# Substitutions in a nanobody directed at a mycobacterial polyketide synthase

The binder covers a small patch of helix and loop on a polyketide synthase from Mycobacteriales, where acidic and amide side chains lie beside a few hydrophobic ones. All structures and outcomes here are computed, not measured, and real binding may differ.

Target sequence: MFKRRRAEGGRPPLTAAVLHGWLVEQIAERVNCSPADIDSAQPFENYGLDSRAAVQLSGKLEKLVEQRLSPAILFEYQTIDDLTVHLADRLQLSAR

Starting nanobody: QVQLQESGGGLVQAGGSLRLSCAKSGRSSSVNAMGWFRQAPGKEREFVAAIRLSSGNTNYADSVKGRFTILRDKGMNTAYLQMNSLEPEDTAVYYCAAGEYVIRKESFWKFWGQGTQVTVSS

Predicted complex (target, then binder):
């Protein structure tokens, strides 16, 4: 999978929890709220994420996971929770 | 400017049902969500349910899931809260709100109704 991450400048490897938290932070920044105010089980669309913003976020997500992703991935997995479950399985991420 | 008017509150026995309505009038380009909050005596106002007007996507507080249903009309002028299996703990003033996003924190909702009392007797 992506087992080469241990070599980068002291950053811990990507986990499902880190991915989930990162997605929460991206949405919180977009709506200008605290991460604690984000409901990770509701659709991105409820936070006003339009198609352009979804494509931009998928690009940032590609950089985070260091793999190519479909630009449509946020339309296929429409909540932070669903997207996290999908990528954790696909990338074989540890839970923590 | 947007105005919201609630109706349908009242007294109901535990286990009963009640349907609240909220009529939205006026215009604002930033409104694409309607929701319900409630405030019991001595408590903070809390989120109940919300709906995205354009899509119909919903969000519910955990305490009401499976018992309450939020609906919208096709004209996007009215939101409804169908409340089933009511308990005394549901007793509160219910407020309609309108805003841009479906988000639980009340400070993000721009427009508010005057409230309608729901009282659930045991």
């Amino acid at each position: 999978m992506f087992k080469r991450r241990r070599a980068e400048g002291g950053r811990p490897p990507l986990t499902a929890a880190v991915l989930h938290g990162w997605l929460v932070e991206q949405i919180a920044e977009r709506v200008n709220c605290s991460p604690a105010d984000i409901d990770s089980a509701q659709p991105f669309e409820n936070y006003g994420l339009d198609s352009r913003a979804a494509v931009q976020l998928s690009g940032k997500l590609e950089k985070l996971v260091e793999q190519r992703l479909s630009p449509a991935i946020l339309f296929e997995y429409q909540t932070i929770d669903d997207l996290t479950v999908h990528l954790a399985d696909r990338l074989q991420l540890s839970a923590r | 400017q947007v105005q919201l008017q609630e109706s349908g509150g009242g007294l109901v026995q535990a286990g009963g049902s009640l349907r609240l309505s909220c009529a939205k009038s006026g215009r604002s380009s930033s409104v694409n969500a309607m929701g319900w909050f409630r405030q019991a005596p001595g408590k903070e106002r809390e989120f109940v349910a919300a709906i995205r007007l354009s899509s119909g996507n919903t969000n519910y507080a955990d305490s009401v899931k499976g018992r309450f249903t939020i609906l919208r009309d096709k004209g996007m002028n009215t939101a409804y809260l169908q409340m089933n299996s009511l308990e005394p703990e549901d007793t509160a003033v219910y407020y309609c709100a309108a805003g841009e996003y479906v988000i639980r924190k009340e400070s993000f909702w721009k427009f508010w109704g005057q409230g309608t009392q729901v009282t659930v007797s045991s």

Numbering runs sequentially along each chain, without an antibody scheme. Residues cited between 30 and 48 are the target's, and those from 52 upward are the binder's. Initially, the binder's CDR2 loop contacts Asp39, Gln42, Pro43, Glu45 and Asn46. Its CDR3 loop extends over Val31, Asn32, Cys33, Tyr47 and Gly48, hydrogen-bonds to Gln42 and Asn46, and forms salt bridges with Asp37 and Asp39. Each variant is made from, and compared with, the best design so far.

Variant 1. Two CDR3 residues change: valine 102 to phenylalanine and phenylalanine 108 to leucine. Val102 hydrogen-bonds through its backbone to Gln42 and Asn46 and packs against Asn46, while Phe108 rests on Asn32 and Cys33. The calculation strongly disfavors the pair and finds no reliable pose. A ring at 102 may disturb the backbone bonds, but the two effects are not separated.

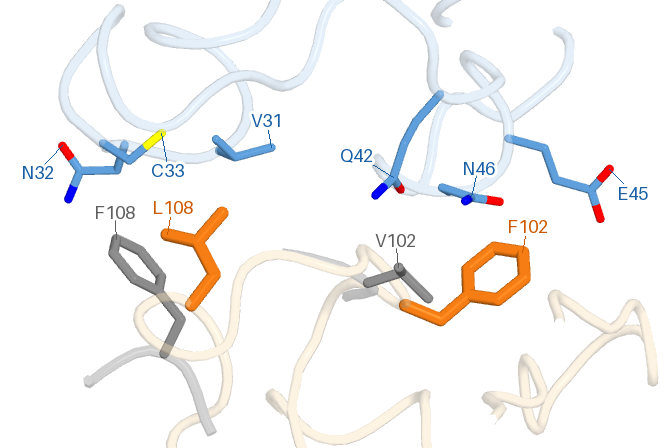
Valine 102 to phenylalanine and phenylalanine 108 to leucine near target Asn32, Cys33, Gln42 and Asn46, with old side chains gray, new ones orange and target residues blue. Here and below, any dashes link polar atoms that lie close in one sampled model; some don't hold up in repeat predictions, and the text doesn't count them.

Variant 2. In CDR2, the substitutions are arginine 52 to asparagine and asparagine 57 to serine. Arg52 forms a salt bridge with Glu45, bonds to its backbone and lies against Glu45 and Asn46; Asn57 touches Pro43 and hydrogen-bonds to Glu45. The modelled interaction gets stronger, and both substitutions are carried forward. Asn52 keeps the bond to the Glu45 backbone, both new residues hydrogen-bond to Asn46, and Val102 gains packing against Gln42. Shorter polar side chains may fit around Asn46 well enough to outweigh the lost salt bridge.

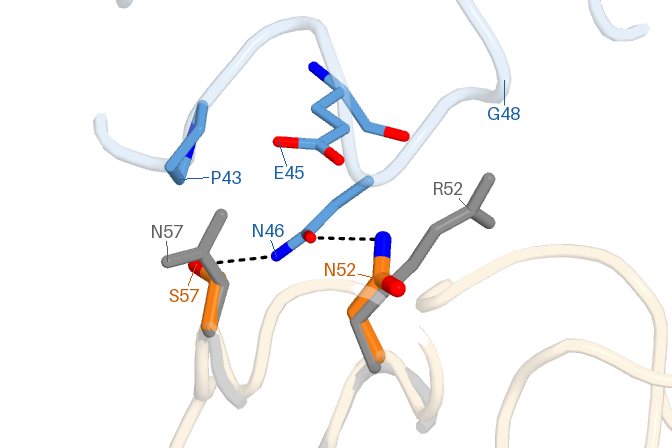
Arginine 52 to asparagine and asparagine 57 to serine, with target Pro43, Glu45 and Asn46.

Variant 3. This variant combines threonine 58 to asparagine in CDR2 with isoleucine 103 to threonine in CDR3. Thr58 only grazes Asn46, and Ile103 now has just marginal contact with Val31 and Asp37. By the model, the variant is much less likely to bind, and its placement is uncertain. Such light contacts do not explain so large a loss.

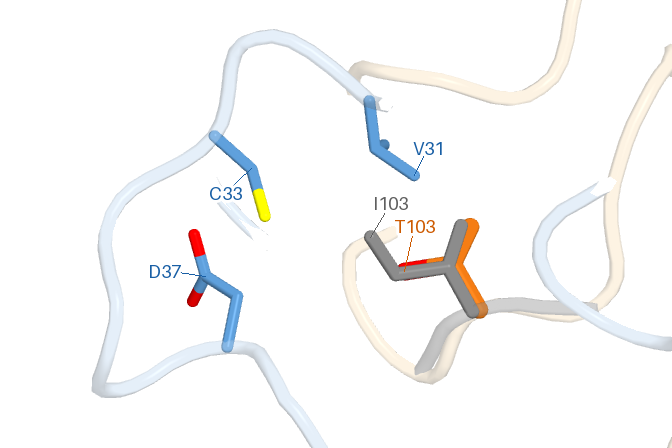
Isoleucine 103 to threonine, laid onto the earlier design's pose near target Val31, Cys33 and Asp37.

Variant 4. The substitutions are asparagine 52 to glycine and serine 57 to aspartate. Both existing residues hydrogen-bond to Asn46, and Asn52 also to the Glu45 backbone. The pair is predicted to destabilize the complex severely, leaving no dependable pose. Glycine has no side chain for these bonds, and aspartate brings negative charge near Glu45; either could be responsible.

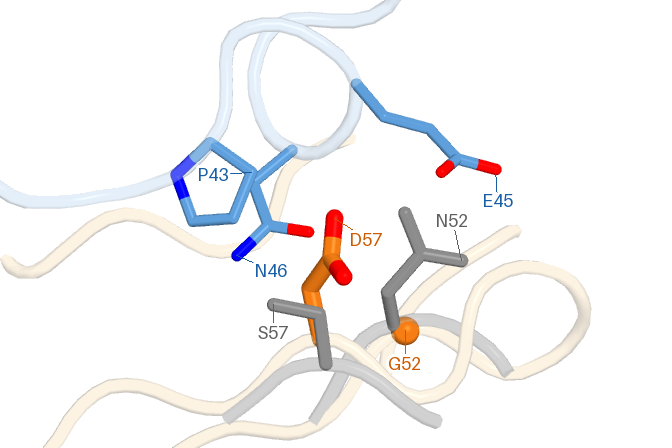
Asparagine 52 to glycine and serine 57 to aspartate, superposed on the earlier design's pose beside target Glu45 and Asn46.

Variant 5. Threonine 58 to phenylalanine is paired with tyrosine 101 to histidine in CDR3. Thr58 brushes Asn46, and Tyr101 packs against Val31, Tyr47 and Gly48. The modelled interaction is about unchanged, and the pair is not kept. The Phe58 backbone bonds to Asn46, His101 touches Val31 and Tyr47 and bonds to the Tyr47 backbone, and Ile103 settles against Val31. These gains appear to be offset, as Asn52 loses its bond to Asn46 and Val102 its packing against Gln42.

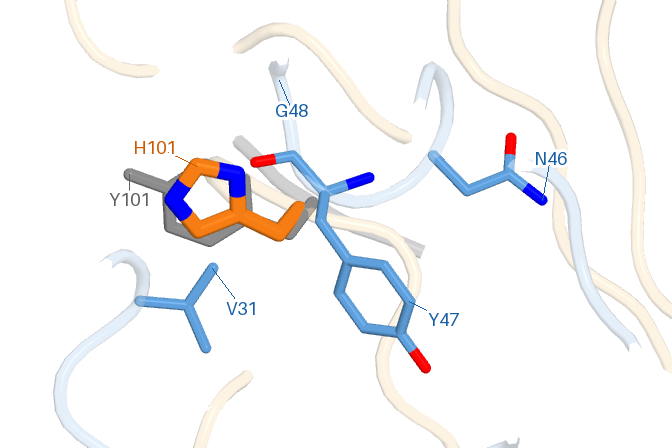
Tyrosine 101 to histidine, with target Val31, Tyr47 and Gly48.

Variant 6. Serine 55 to asparagine in CDR2 accompanies tyrosine 101 to phenylalanine. Ser55 lies at the fringe of Glu45 and Asn46, while Tyr101 covers Val31, Tyr47 and Gly48. The calculation disfavors the variant and cannot place it with confidence. Phenylalanine removes only a hydroxyl with no evident bond to the target, so the contacts offer no clear explanation.

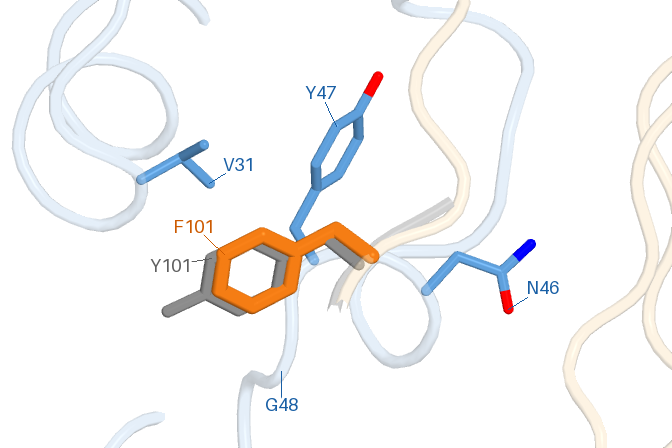
Tyrosine 101 to phenylalanine, near target Val31, Tyr47 and Gly48.

Variant 7. The substitutions are serine 57 to methionine and, in CDR3, lysine 105 to tyrosine. Ser57 hydrogen-bonds to Asn46, and Lys105 lies against Asp37 in a salt bridge. The modelled interaction gets much weaker, with no trustworthy pose. Methionine cannot replace the hydroxyl, nor tyrosine the charge, and the share of each is unknown.

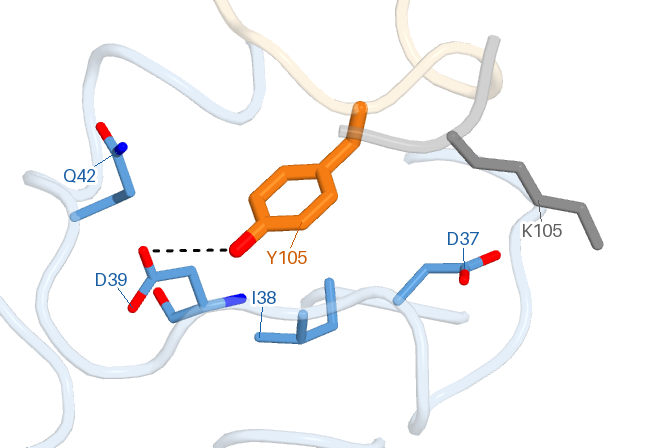
Lysine 105 to tyrosine, with target Asp37, Asp39 and Gln42.

Variant 8. Neighboring residues change together: valine 102 to leucine and isoleucine 103 to proline. Val102 packs against and bonds to both Gln42 and Asn46, whereas Ile103 skims Val31 and Asp37. The calculation strongly disfavors the result, and no clear pose emerges. Proline restricts the backbone and may distort the adjacent bonds, though it is not tested alone.

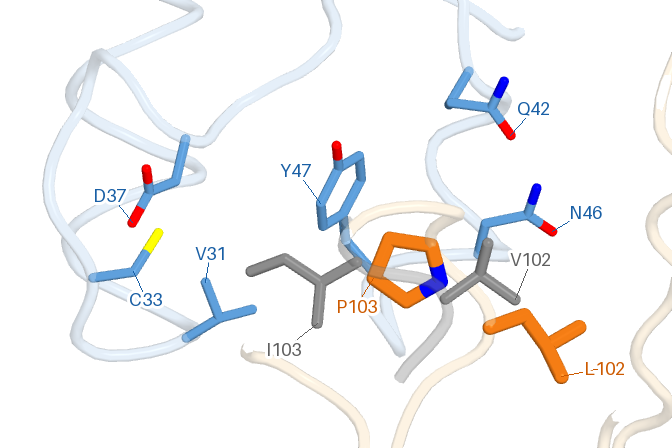
Valine 102 to leucine and isoleucine 103 to proline, near target Val31, Asp37, Gln42 and Asn46.

Variant 9. The sole substitution is valine 102 to histidine, at the residue held against Gln42 and Asn46. By the model, binding becomes far less likely, and the pose is unresolved. A rigid, polar ring probably fits poorly where the backbone must approach the target closely.

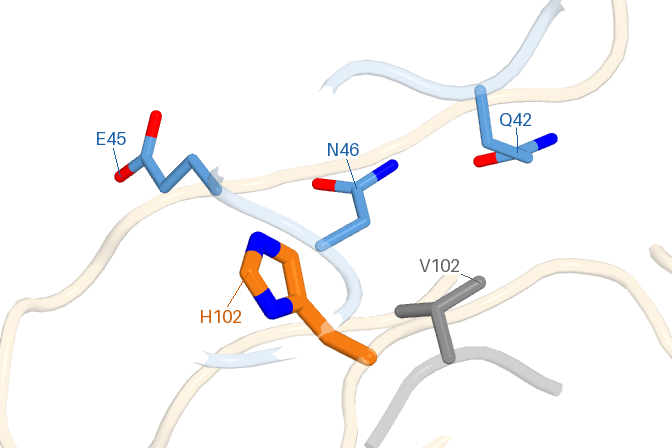
Valine 102 to histidine, with target Gln42, Glu45 and Asn46.

Variant 10. Valine 102 to alanine shortens the side chain that packs against Gln42 and Asn46. This is predicted to destabilize the complex greatly, and no reliable pose is found. Alanine can form the same backbone bonds in principle, so side-chain packing seems necessary to support them.

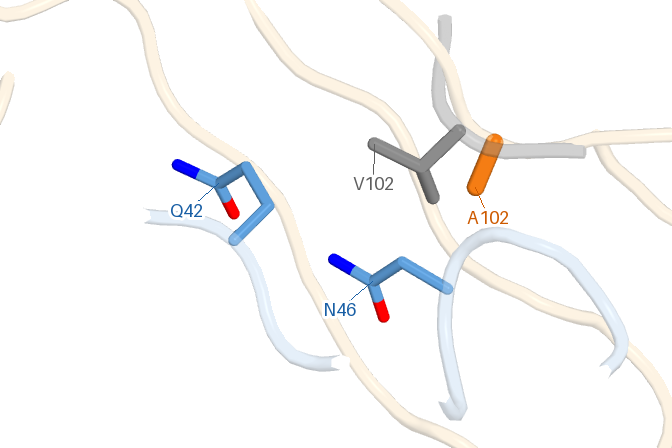
Valine 102 to alanine, beside target Gln42 and Asn46.

Variant 11. Isoleucine 103 to threonine is combined with phenylalanine 108 to isoleucine. Ile103 lightly touches Val31 and Asp37, and Phe108 rests on Cys33. The modelled interaction gets far weaker, without a settled pose. Thr103 is shared with variant 3, which suggests that 103 needs a hydrophobic residue, although neither variant isolates it.

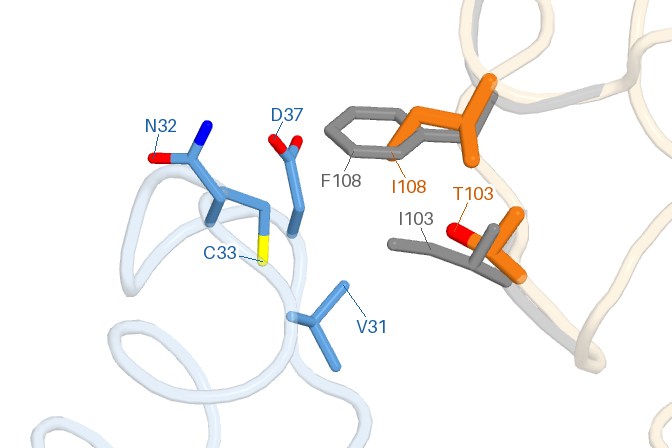
Isoleucine 103 to threonine and phenylalanine 108 to isoleucine, laid onto the earlier design's pose near target Val31, Cys33 and Asp37.

Variant 12. Valine 102 to tyrosine puts a phenol ring where valine meets Gln42 and Asn46. The calculation heavily disfavors it and yields no credible pose. As with histidine, the ring probably keeps the backbone from its bonding partners.

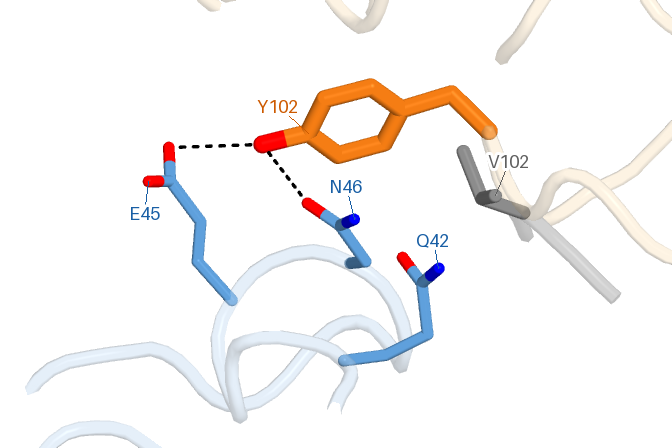
Valine 102 to tyrosine, with target Gln42, Glu45 and Asn46.

Variant 13. Serine 57 to asparagine restores the starting residue in place of one that hydrogen-bonds to Asn46. The variant is less likely to bind, by the model. Asn57 again touches Pro43 and bonds to Glu45, but makes no bond to Asn46. With Asn52 present, serine's link to Asn46 thus appears more useful than those two contacts.

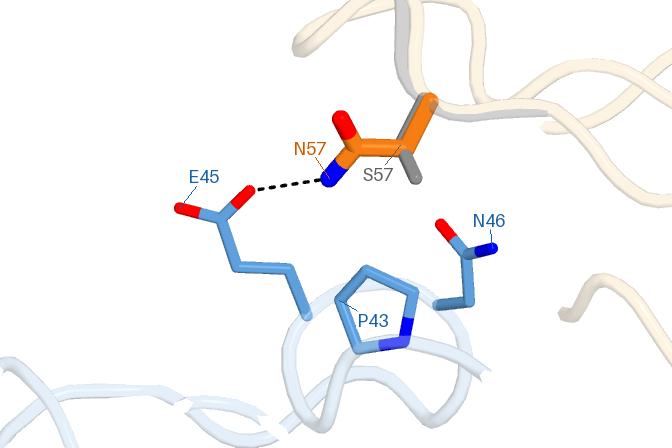
Serine 57 to asparagine, near target Pro43, Glu45 and Asn46.

Variant 14. Tyrosine 101 to histidine is paired with valine 102 to threonine. Tyr101 lies over Val31, Tyr47 and Gly48, and Val102 against Gln42 and Asn46. A large destabilization is predicted, and the pose is uncertain. Because His101 is tolerated in variant 5, the likelier cause is threonine, which resembles valine in shape but replaces a methyl with a polar hydroxyl.

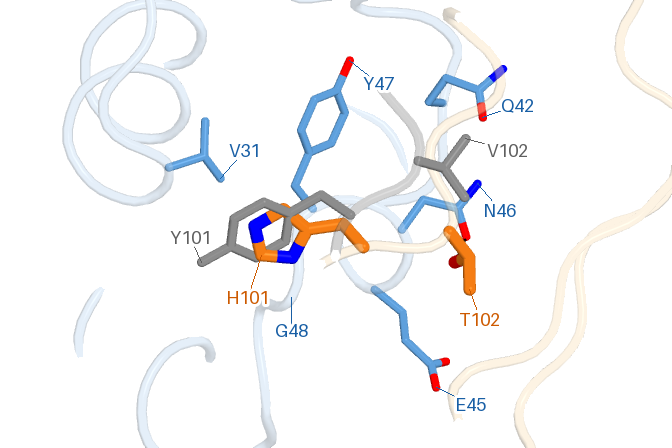
Tyrosine 101 to histidine and valine 102 to threonine, with target Val31, Gln42, Asn46 and Tyr47.

Variant 15. Valine 102 to phenylalanine is now made alone, at the contact with Gln42 and Asn46. The modelled interaction gets much weaker, and the binder has no well-defined placement. Even a nonpolar ring seems unsuited here, and it could by itself account for variant 1.

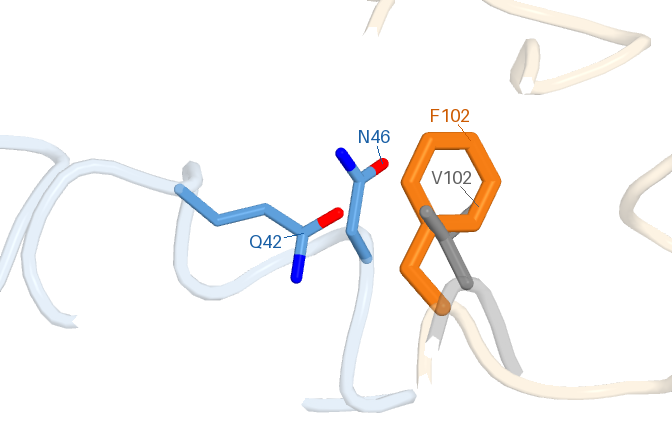
Valine 102 to phenylalanine, beside target Gln42 and Asn46.

Variant 16. Serine 57 to tyrosine replaces the small residue bonded to Asn46 with an aromatic one. The calculation disfavors it and gives no dependable pose. Tyrosine keeps a hydroxyl, but probably holds it too far from the backbone to make serine's bond.

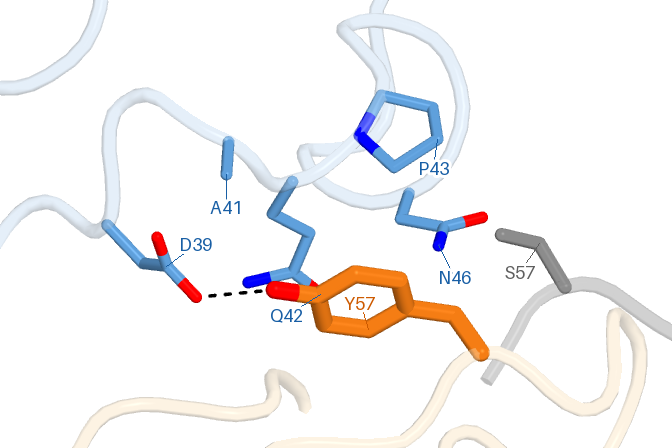
Serine 57 to tyrosine, with target Gln42, Pro43 and Asn46.

Variant 17. Valine 102 to leucine, on its own, lengthens the side chain touching Gln42 and Asn46. Predicted stability is essentially unchanged, and valine is retained. Leu102 preserves the packing and backbone bonds, although Asn52 loses its bond to the Glu45 backbone and Arg104 its salt bridge with Asp39. The site appears to accept a branched aliphatic residue of either size, which points to proline as the problem in variant 8.

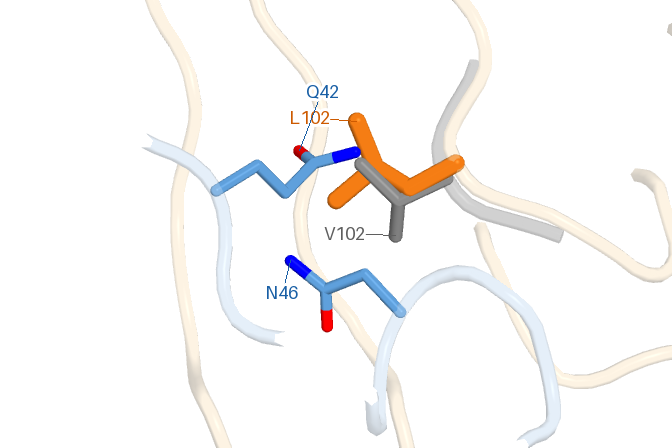
Valine 102 to leucine, beside target Gln42 and Asn46.

Variant 18. Phenylalanine 108 to glutamine exchanges the ring resting on Cys33 for an amide. The calculation favors the substitution, and it is carried forward. Gln108 hydrogen-bonds to the Asn32 backbone, while Lys105 loses its salt bridge with Asp37. The target loop's available backbone may suit a polar partner better than a hydrophobic one.

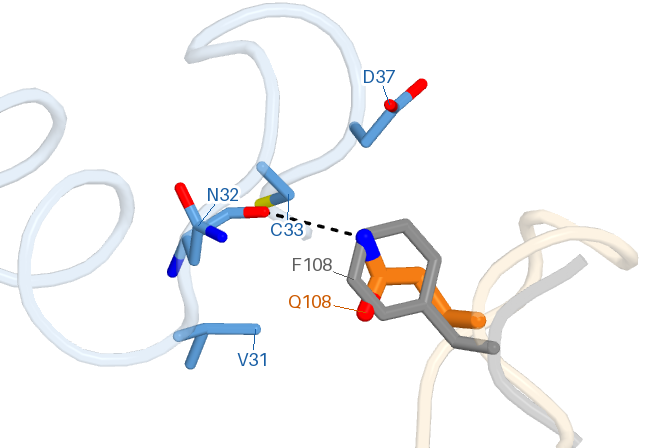
Phenylalanine 108 to glutamine, with target Asn32, Cys33 and Asp37.

Variant 19. The CDR3 substitutions are glutamate 100 to arginine and tyrosine 101 to valine. Glu100 has no steady contact with the target, and Tyr101 packs against Val31, Tyr47 and Gly48. The pair is predicted to stabilize the complex, and both are kept. Arg100 hydrogen-bonds to the Val31 backbone, while Val101 packs only against Tyr47. The new bond, and perhaps the charge reversal facing an acidic surface, may outweigh the reduced packing, but neither substitution is tested alone.

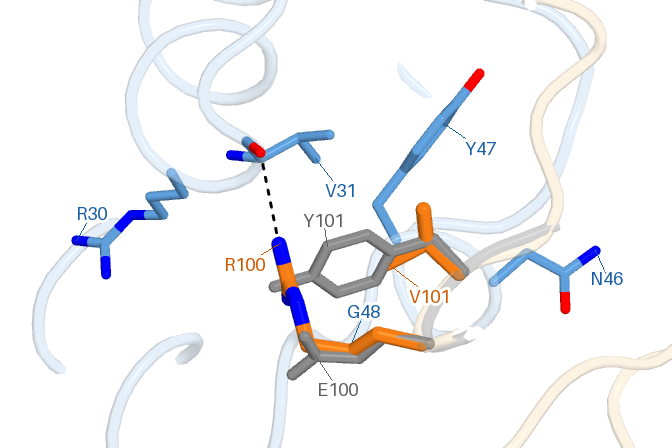
Glutamate 100 to arginine and tyrosine 101 to valine, near target Arg30, Val31 and Tyr47.

Variant 19 is the best design overall, carrying Asn52, Ser57, Arg100, Val101 and Gln108. The calculation favors it by a wide margin over the start, although confidence in its interface is only moderate.

Final nanobody: QVQLQESGGGLVQAGGSLRLSCAKSGRSSSVNAMGWFRQAPGKEREFVAAINLSSGSTNYADSVKGRFTILRDKGMNTAYLQMNSLEPEDTAVYYCAAGRVVIRKESQWKFWGQGTQVTVSS

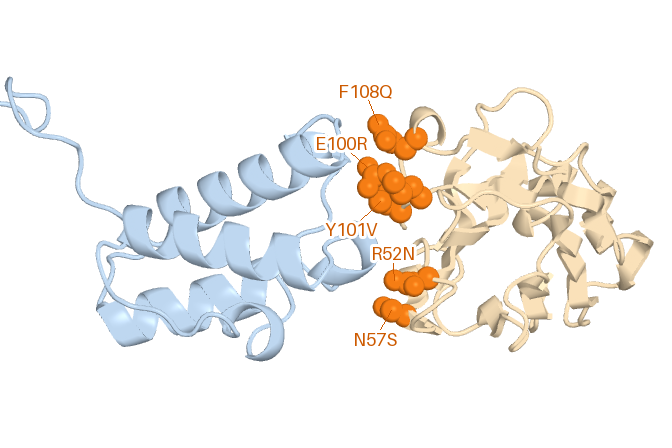
The final complex, with the target pale blue, the binder pale orange and side chains that differ from the start as orange spheres.

For this target, the predictions favor an interface centered on its Gln42 and Asn46. Binder position 102 bonds to both through its backbone and needs a medium-sized aliphatic side chain: valine or leucine serves, whereas alanine, rings and probably threonine do not. In CDR2, small polar residues are favored, with Asn52 and Ser57 bonding to Asn46, Ser55 to Glu45, and Asn59 to Asp39 and Gln42. Asparagine and tyrosine are disfavored at 57, as are combinations placing aspartate or methionine there.

Around the target's Val31 to Cys33, the predictions favor long side chains that hydrogen-bond to its backbone, as Arg100 and Gln108 do. Position 101 packs against Tyr47 but need not be aromatic, at least beside Arg100. Ile103, which finally rests on Cys33, seems best left unchanged, since every pair with threonine or proline there is strongly disfavored. Lys105 remains against Asp37, but none of the starting salt bridges persists, so the model appears to reward close fit and well-placed hydrogen bonds more than charge pairing.